Biochemist: What is the tyrosine on the target's helix, beside the edge of its sheet?

Structural biologist: It is a landmark of the site our minibinder covers on this single-stranded DNA-binding protein from Bacteroidota. All structures and binding effects here are computed predictions, not measurements.

Biochemist: The target sequence is MAGVNKVILLGNLGKDPVVRTIESGNKVANFSLATNRIFKGQDGNPVEETEWHNIVLWGRLAEIAEKYLNKGSKVYIEGRIRSRQYDDKEGIKRYITEIVGETMNMLGSRTDTNEHGQKSEPESTSMGETPIVEDDLPF

The starting binder is GLVIESAKIEEEEDYYAIRIEINDDGKEFDFLVFIDKDEVEESFRALRRIEEILKEMAREELDGSEEDIDRLFEVAFELAEEIRRRARQ

Folding the sequences together gives this model.
């Protein structure tokens, strides 16, 4: 064994998965997953921090995501980190970190199809300001 | 309270889905566990390894008692054992 690359996440989907079939016939699913941590701030008050993860599922897991997952679904995911870089339109190197899922389990409402969950779709949040600088791959 | 309305194994082309339909004080939920047909024993061991994490997931979403959550997982593992038996045929 050359090393360990393992990620374990338990969180909620921010949007319905986007599922595509590529030319090979294989399916790929993409979605964002929010995980939260709560810790004690400097002033002693609780602070909640949300981290968003880019999830990629292939094959049977992509089919499962298409069939069973929607916005707000709570899922447990094991997978591995895949980092890659690309040049943007201006020639600047950008980095993206993805979690390639290997195992998934879920609990979700079956009859509550009216997306009763949070409508605060992060689309405006991630656009509203940029706590994330793409050339800043911290830690 | 939390009532299990059905529990079944759904067989797909390359995986099994254990689907447990739950009524939690009038709200309907599906609890879903997936077993890879190519790796049934490994999937079963993985499920055992993360059982407590999955129970915590269920406790966050459901209003059931600890006994209700334990019963849910007992049913899930009974079905997982059935899948193991099918795989030997």
């Amino acid at each position: 064994m050359a090393g360990v690359n393992k990620v374990i996440l338990l969180g909620n989907l921010g949007k319905d998965p986007v599922v595509r079939t590529i030319e090979s016939g294989n399916k790929v699913a993409n979605f964002s997953l929010a995980t939260n941590r709560i810790f004690k701030g400097q002033d002693g008050n609780p602070v909640e921090e949300t981290e968003w993860h880019n999830i990629v599922l292939w094959g049977r897991l992509a089919e499962i995501a298409e069939k069973y997952l929607n916005k707000g679904s709570k899922v447990y995911i094991e997978g591995r980190i895949r980092s890659r870089q690309y040049d943007d339109k201006e020639g600047i190197k950008r980095y993206i970190t993805e979690i390639v899922g290997e195992t998934m389990n879920m609990l979700g409402s079956r009859t509550d199809t009216n997306e009763h969950g949070q409508k605060s779709e992060p689309e405006s949040t991630s656009m509203g300001e940029t706590p994330i600088v793409e050339d800043d791959l911290p830690f | 309270g939390l009532v299990i309305e059905s529990a079944k194994i759904e067989e797909e082309e390359d995986y099994y889905a254990i689907r447990i339909e739950i009524n939690d004080d009038g709200k309907e939920f599906d609890f879903l566990v997936f077993i890879d047909k190519d790796e049934v024993e490994e999937s079963f061991r993985a499920l055992r390894r993360i059982e407590e994490i999955l129970k915590e997931m269920a406790r966050e979403e459901l209003d059931g008692s600890e006994e209700d959550i334990d019963r849910l997982f007992e049913v899930a593992f009974e079905l997982a054992e059935e899948i193991r038996r099918r795989a030997r045929q």

Each step mutates the running best, initially this binder. What about L32K + I50N? Binder strand residue Leu32 packs on that tyrosine, target Tyr68, and pairs backbones with target Met106. Helix residue Ile50 rests on target Tyr76.

Structural biologist: The pair is predicted to be deleterious. Lys32 keeps leucine's contacts, and Asn50 hydrogen-bonds to target Tyr76 and Glu78. Placing a charge against nonpolar side chains may cost more than those bonds return.

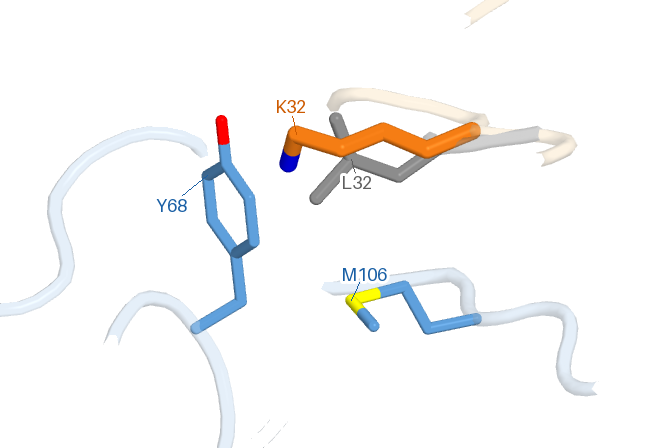
L32K beside target Tyr68 and Met106, with the old side chain gray, the new one orange and target residues blue. Only one of the repeated predictions is pictured each time, with dashes for its possible hydrogen bonds; the discussion ignores those that don't recur across predictions.

Biochemist: And L32T + V33R? Leu32's strand neighbor Val33 only grazes target Asn105.

Structural biologist: This is expected to be a much weaker binder. Arg33 hydrogen-bonds to Asn105, but Thr32 loses target Tyr68, probably because it is too short.

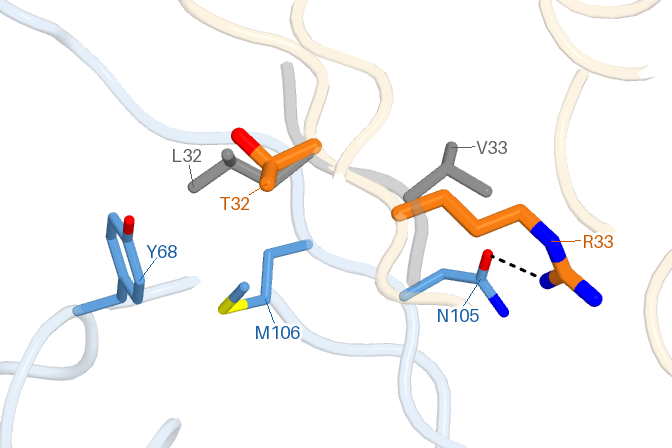
L32T + V33R with target Tyr68, Asn105 and Met106.

Biochemist: Take E21Y + F31Y + F34V + L54Y. On the binder's strands, Glu21 forms a salt bridge with target Arg110, Phe31 touches target Leu107, and Phe34 covers target Ile64 and Tyr68. Helix residue Leu54 meets target Tyr76 and Asn105.

Structural biologist: It is less likely to bind, by the model. Tyr31 gains a hydrogen bond to Asn105, but Tyr21 merely packs on Arg110, Val34 loses Tyr68, and Tyr54 moves to target Leu10. Uncovering the target's tyrosines may contribute.

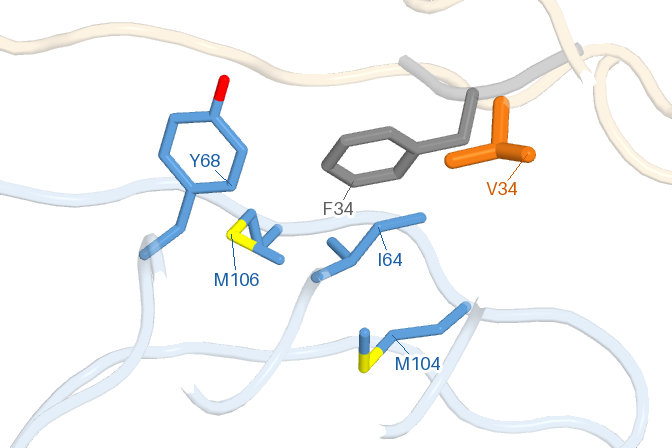
F34V near target Ile64, Tyr68, Met104 and Met106.

Biochemist: What about D14E + R19Y? Binder loop residue Asp14 lies against target Arg60, near the like charge of target Glu63. Strand residue Arg19 brushes target Tyr68.

Structural biologist: The change is predicted to be neutral, so the running best stays. Glu14 bridges to Arg60 but remains near Glu63, so attraction and repulsion may cancel. Tyr19 makes no lasting contact.

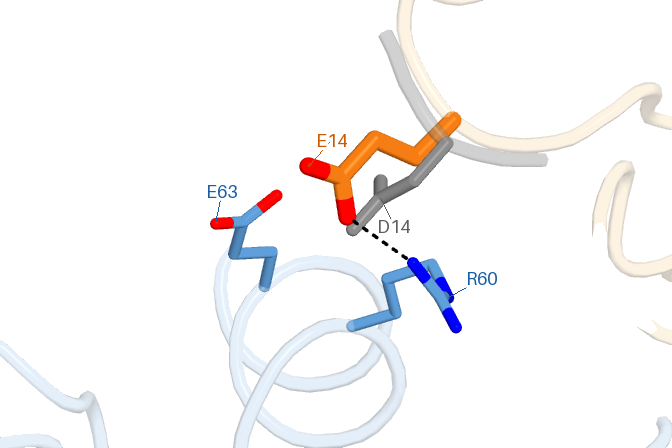
D14E with target Arg60 and Glu63.

Biochemist: And F34L + I53A? Phe34 covers target Ile64 and Tyr68, while Ile53, on the binder's helix, packs against target Tyr76.

Structural biologist: A weaker binder is expected. Leu34 keeps only Ile64, and Ala53 hardly reaches Tyr76. Both smaller side chains seem to leave aromatic surface uncovered.

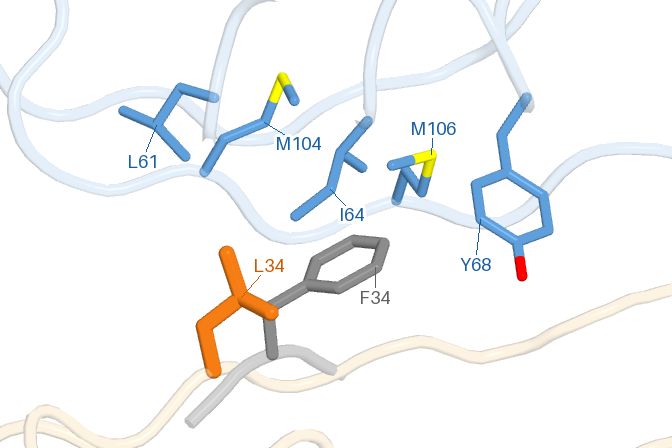
F34L among target Leu61, Ile64, Tyr68, Met104 and Met106.

Biochemist: Consider L32S + F34R + I50M + M57Q. Leu32 and Phe34 share target Tyr68, Ile50 touches target Tyr76, and helix residue Met57 contacts target Leu10, Lys74 and Met106.

Structural biologist: By the model, this is far less likely to bind, and it sits differently. Ser32 now pairs with target Gly108 and Arg34 with Met106. Met50 retains Tyr76, while Gln57 makes little contact. Losing nonpolar anchors plausibly lets the strand slip.

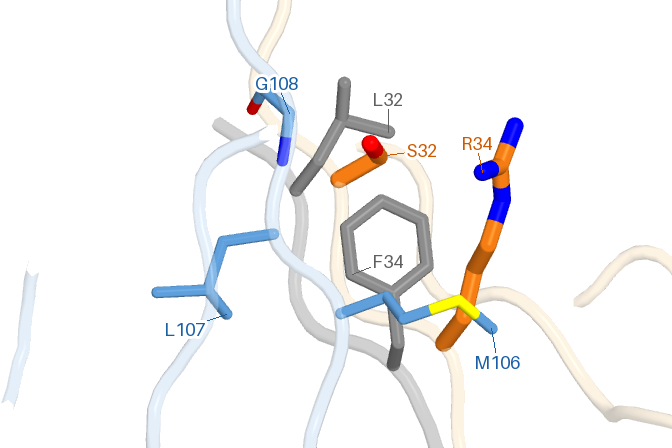
F34R and L32S near target Met106, Leu107 and Gly108, with the old binder laid onto the new pose.

Biochemist: What of E10W + F29T? Both are strand positions: Glu10 hydrogen-bonds to target Tyr68, and Phe29 lies on target Ser109.

Structural biologist: They are predicted to be strongly deleterious, and the binder shifts. Trp10 loses the hydrogen bond, and Thr29 lies against target Leu107 and Gly108. Either original residue may help hold the binder in place.

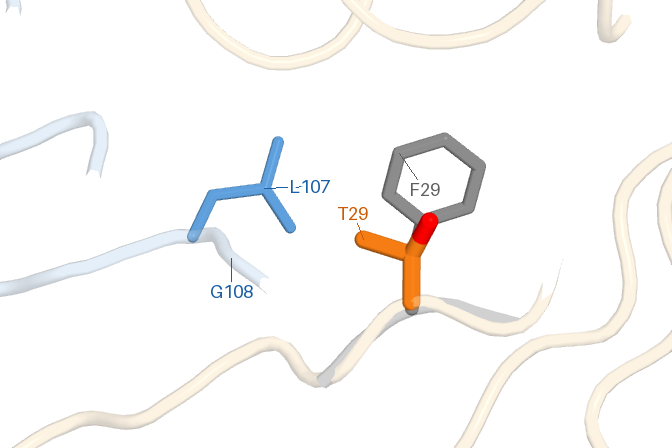
F29T by target Leu107 and Gly108, with the old binder laid onto the new pose.

Biochemist: And E5I + L62M? Binder strand residue Glu5 skims target Arg110, and loop residue Leu62 packs on target Leu107.

Structural biologist: This one is expected to be a weaker binder. Ile5 has no stable contact and Met62 still meets Leu107, so the contacts offer little explanation.

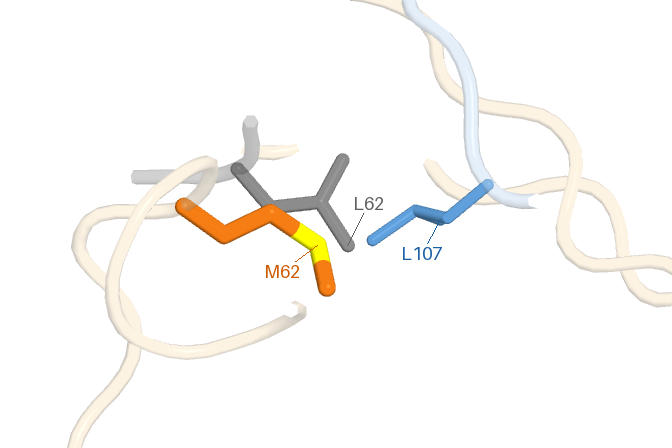
L62M beside target Leu107.

Biochemist: Now D30F + L32F + F34L + I53M. Strand residue Asp30 pairs backbones with target Gly108 and bridges to target Arg110. Leu32 and Phe34 flank target Tyr68, and Ile53 touches target Tyr76.

Structural biologist: Binding is much less likely, by the model. Phe30 and Phe32 both pack on Tyr68, Leu34 leaves it, and Met53 keeps Tyr76. Binder positions 28 and 30 lose their salt bridges to Arg110, which extra nonpolar contact may not repay.

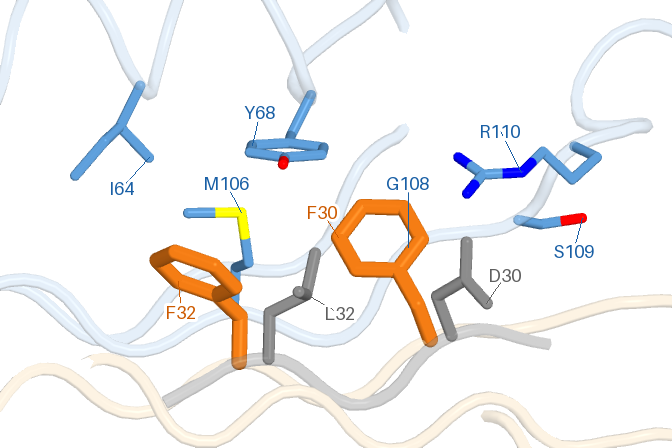
D30F and L32F with target Ile64, Tyr68, Met106 and Arg110.

Biochemist: What about D14G + I50Q? Asp14 sits by target Arg60 and Glu63, and Ile50 on target Tyr76.

Structural biologist: These mutations are predicted to be beneficial, and both enter the running best. Gly14 hydrogen-bonds to Arg60 through its backbone, with no charge to repel Glu63. Gln50 keeps Tyr76 and hydrogen-bonds to target Glu78, Thr103 and Asn105. Its long amide side chain seems to suit that polar patch, though either mutation could supply the gain.

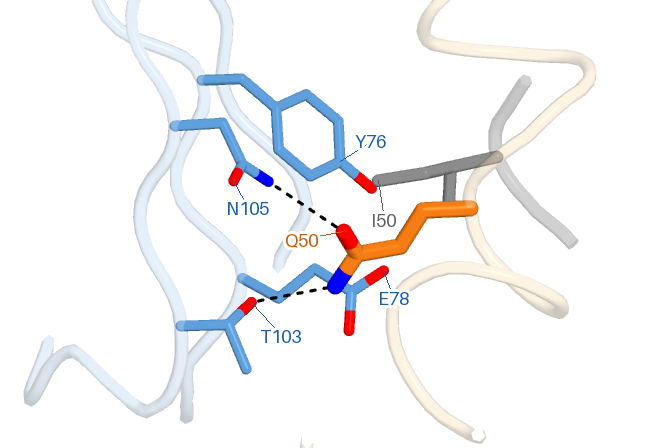
I50Q with target Tyr76, Glu78, Thr103 and Asn105.

Biochemist: And I22L + K27R, on the binder's strands? Ile22 grazes target Leu107 and Arg110, and Lys27 has no steady partner.

Structural biologist: The model makes this about as likely to bind, so neither is kept. The contacts are unchanged, as one might expect of conservative swaps at the rim.

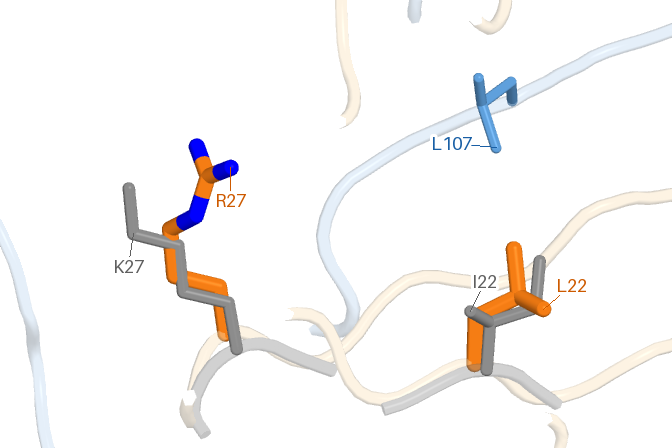
I22L and K27R near target Leu107.

Biochemist: Take Y15F + I35F + D36M + E60K. On the strands, Tyr15 contacts target Arg60, Ile64 and Tyr68, Ile35 has no regular partner, and Asp36 bridges to Arg60. The binder's helix residue Glu60 brushes target Leu10.

Structural biologist: A stronger binder is expected, and all four join the running best. Met36 trades the salt bridge for packing on target Arg60, Leu61 and Ile64. Phe15 keeps Ile64 and Tyr68, and binder Glu10 regains its hydrogen bond to Tyr68. Phe35 and Lys60 make no steady contact. Better nonpolar cover of the target helix is a plausible cause, but no mutation is isolated.

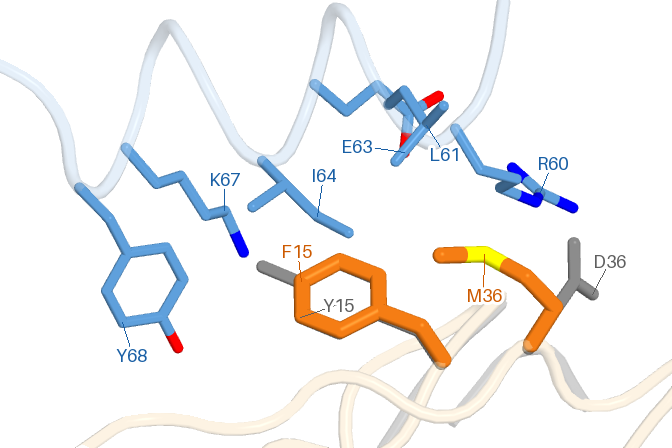
Y15F and D36M with target Arg60, Leu61, Ile64 and Tyr68.

Biochemist: What of E10D + L32A + F34Y + E61I? Glu10, Leu32 and Phe34 all meet target Tyr68. Helix residue Glu61 bridges to target Lys74 and touches target Leu107.

Structural biologist: The combination is predicted to be deleterious. Asp10 and Ala32 lose Tyr68, probably for lack of reach. Tyr34 keeps it but loses target Met106, and Ile61 gives up the salt bridge.

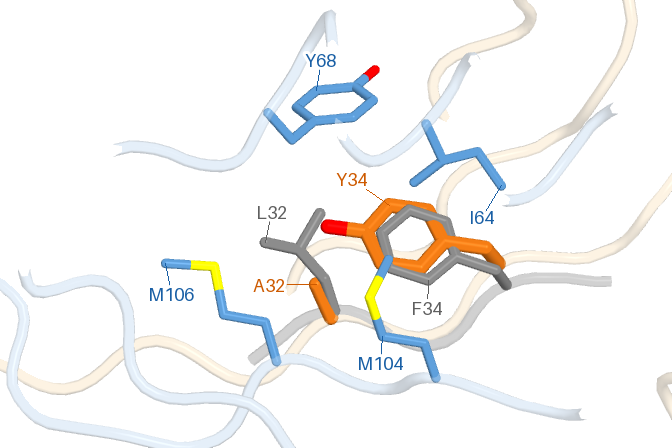
F34Y and L32A with target Ile64, Tyr68, Met104 and Met106.

Biochemist: And A17S + R19Q + F31Y + L54R? Strand residues Ala17 and Arg19 skim target Tyr68, Phe31 packs on target Leu107, and Leu54 on target Tyr76.

Structural biologist: That is expected to be a far weaker binder. Tyr31 and Arg54 keep those partners, Gln19 still skims Tyr68, and Ser17 loses touch. Binder Glu10's hydrogen bond disappears. Partly burying Arg54 could be costly, but the contacts hardly explain so large a drop.

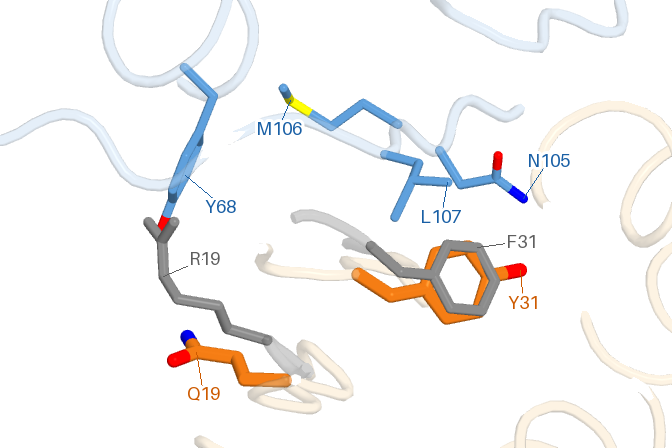
F31Y and R19Q with target Tyr68, Asn105, Met106 and Leu107.

Biochemist: How about E12D + R49Y? Loop residue Glu12 bridges to target Lys67. Helix residue Arg49 bridges to target Glu78, near the like charge of target Lys6.

Structural biologist: By the model, it is less likely to bind. Asp12 keeps its salt bridge, while Tyr49 scarcely touches Glu78. That lost attraction may outweigh the relief near Lys6.

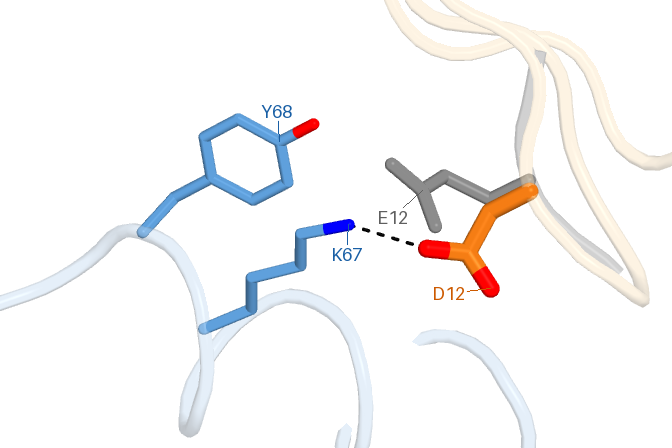
E12D with target Lys67 and Tyr68.

Biochemist: And F15A + L32M? Phe15 covers target Ile64 and Tyr68, and Leu32 covers target Tyr68 and Met106.

Structural biologist: This step is predicted to be deleterious. Met32 preserves leucine's contacts, and the hydrogen bond to Tyr68 passes from binder Glu10 to Glu12. Ala15 barely reaches Ile64, so the missing ring is the likelier cause.

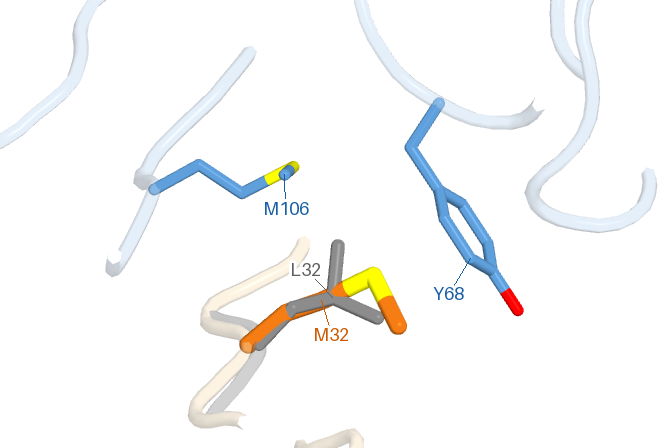
L32M beside target Tyr68 and Met106.

Biochemist: Which design is best overall?

Structural biologist: The one carrying D14G + Y15F + I35F + D36M + I50Q + E60K. It is expected to be a much stronger binder than the start, and its interface is confidently predicted.

Its sequence is GLVIESAKIEEEEGFYAIRIEINDDGKEFDFLVFFMKDEVEESFRALRRQEEILKEMARKELDGSEEDIDRLFEVAFELAEEIRRRARQ

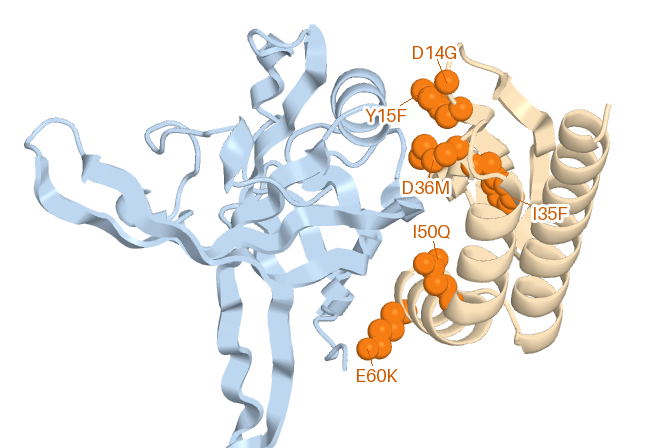
The final complex, with the target pale blue, the binder pale orange and side chains that differ from the start as orange spheres.

Biochemist: So what does this target want?

Structural biologist: The predictions favor a binder strand whose residues 28, 30 and 32 pair with the backbone of target Arg110, Gly108 and Met106. Nonpolar Phe15, Leu32, Phe34 and Met36 cover the patch around target Ile64 and Tyr68, with Glu10 hydrogen-bonding to that tyrosine. The binder's helix lays Ile53, Leu54 and Met57 on target Tyr76, and offers Gln50 to the polar residues beside it.

Around the rim, they favor complementary charges: binder Glu21, Glu28 and Asp30 for target Arg110, Glu12 for target Lys67, Glu61 for target Lys74, and Arg49 for target Glu78. They disfavor shrinking or charging the nonpolar anchors, or trading away Asp30's charge for bulk. Every variant replacing Leu32 or Phe34 is predicted to be deleterious, though always alongside other mutations, so these preferences remain inferences.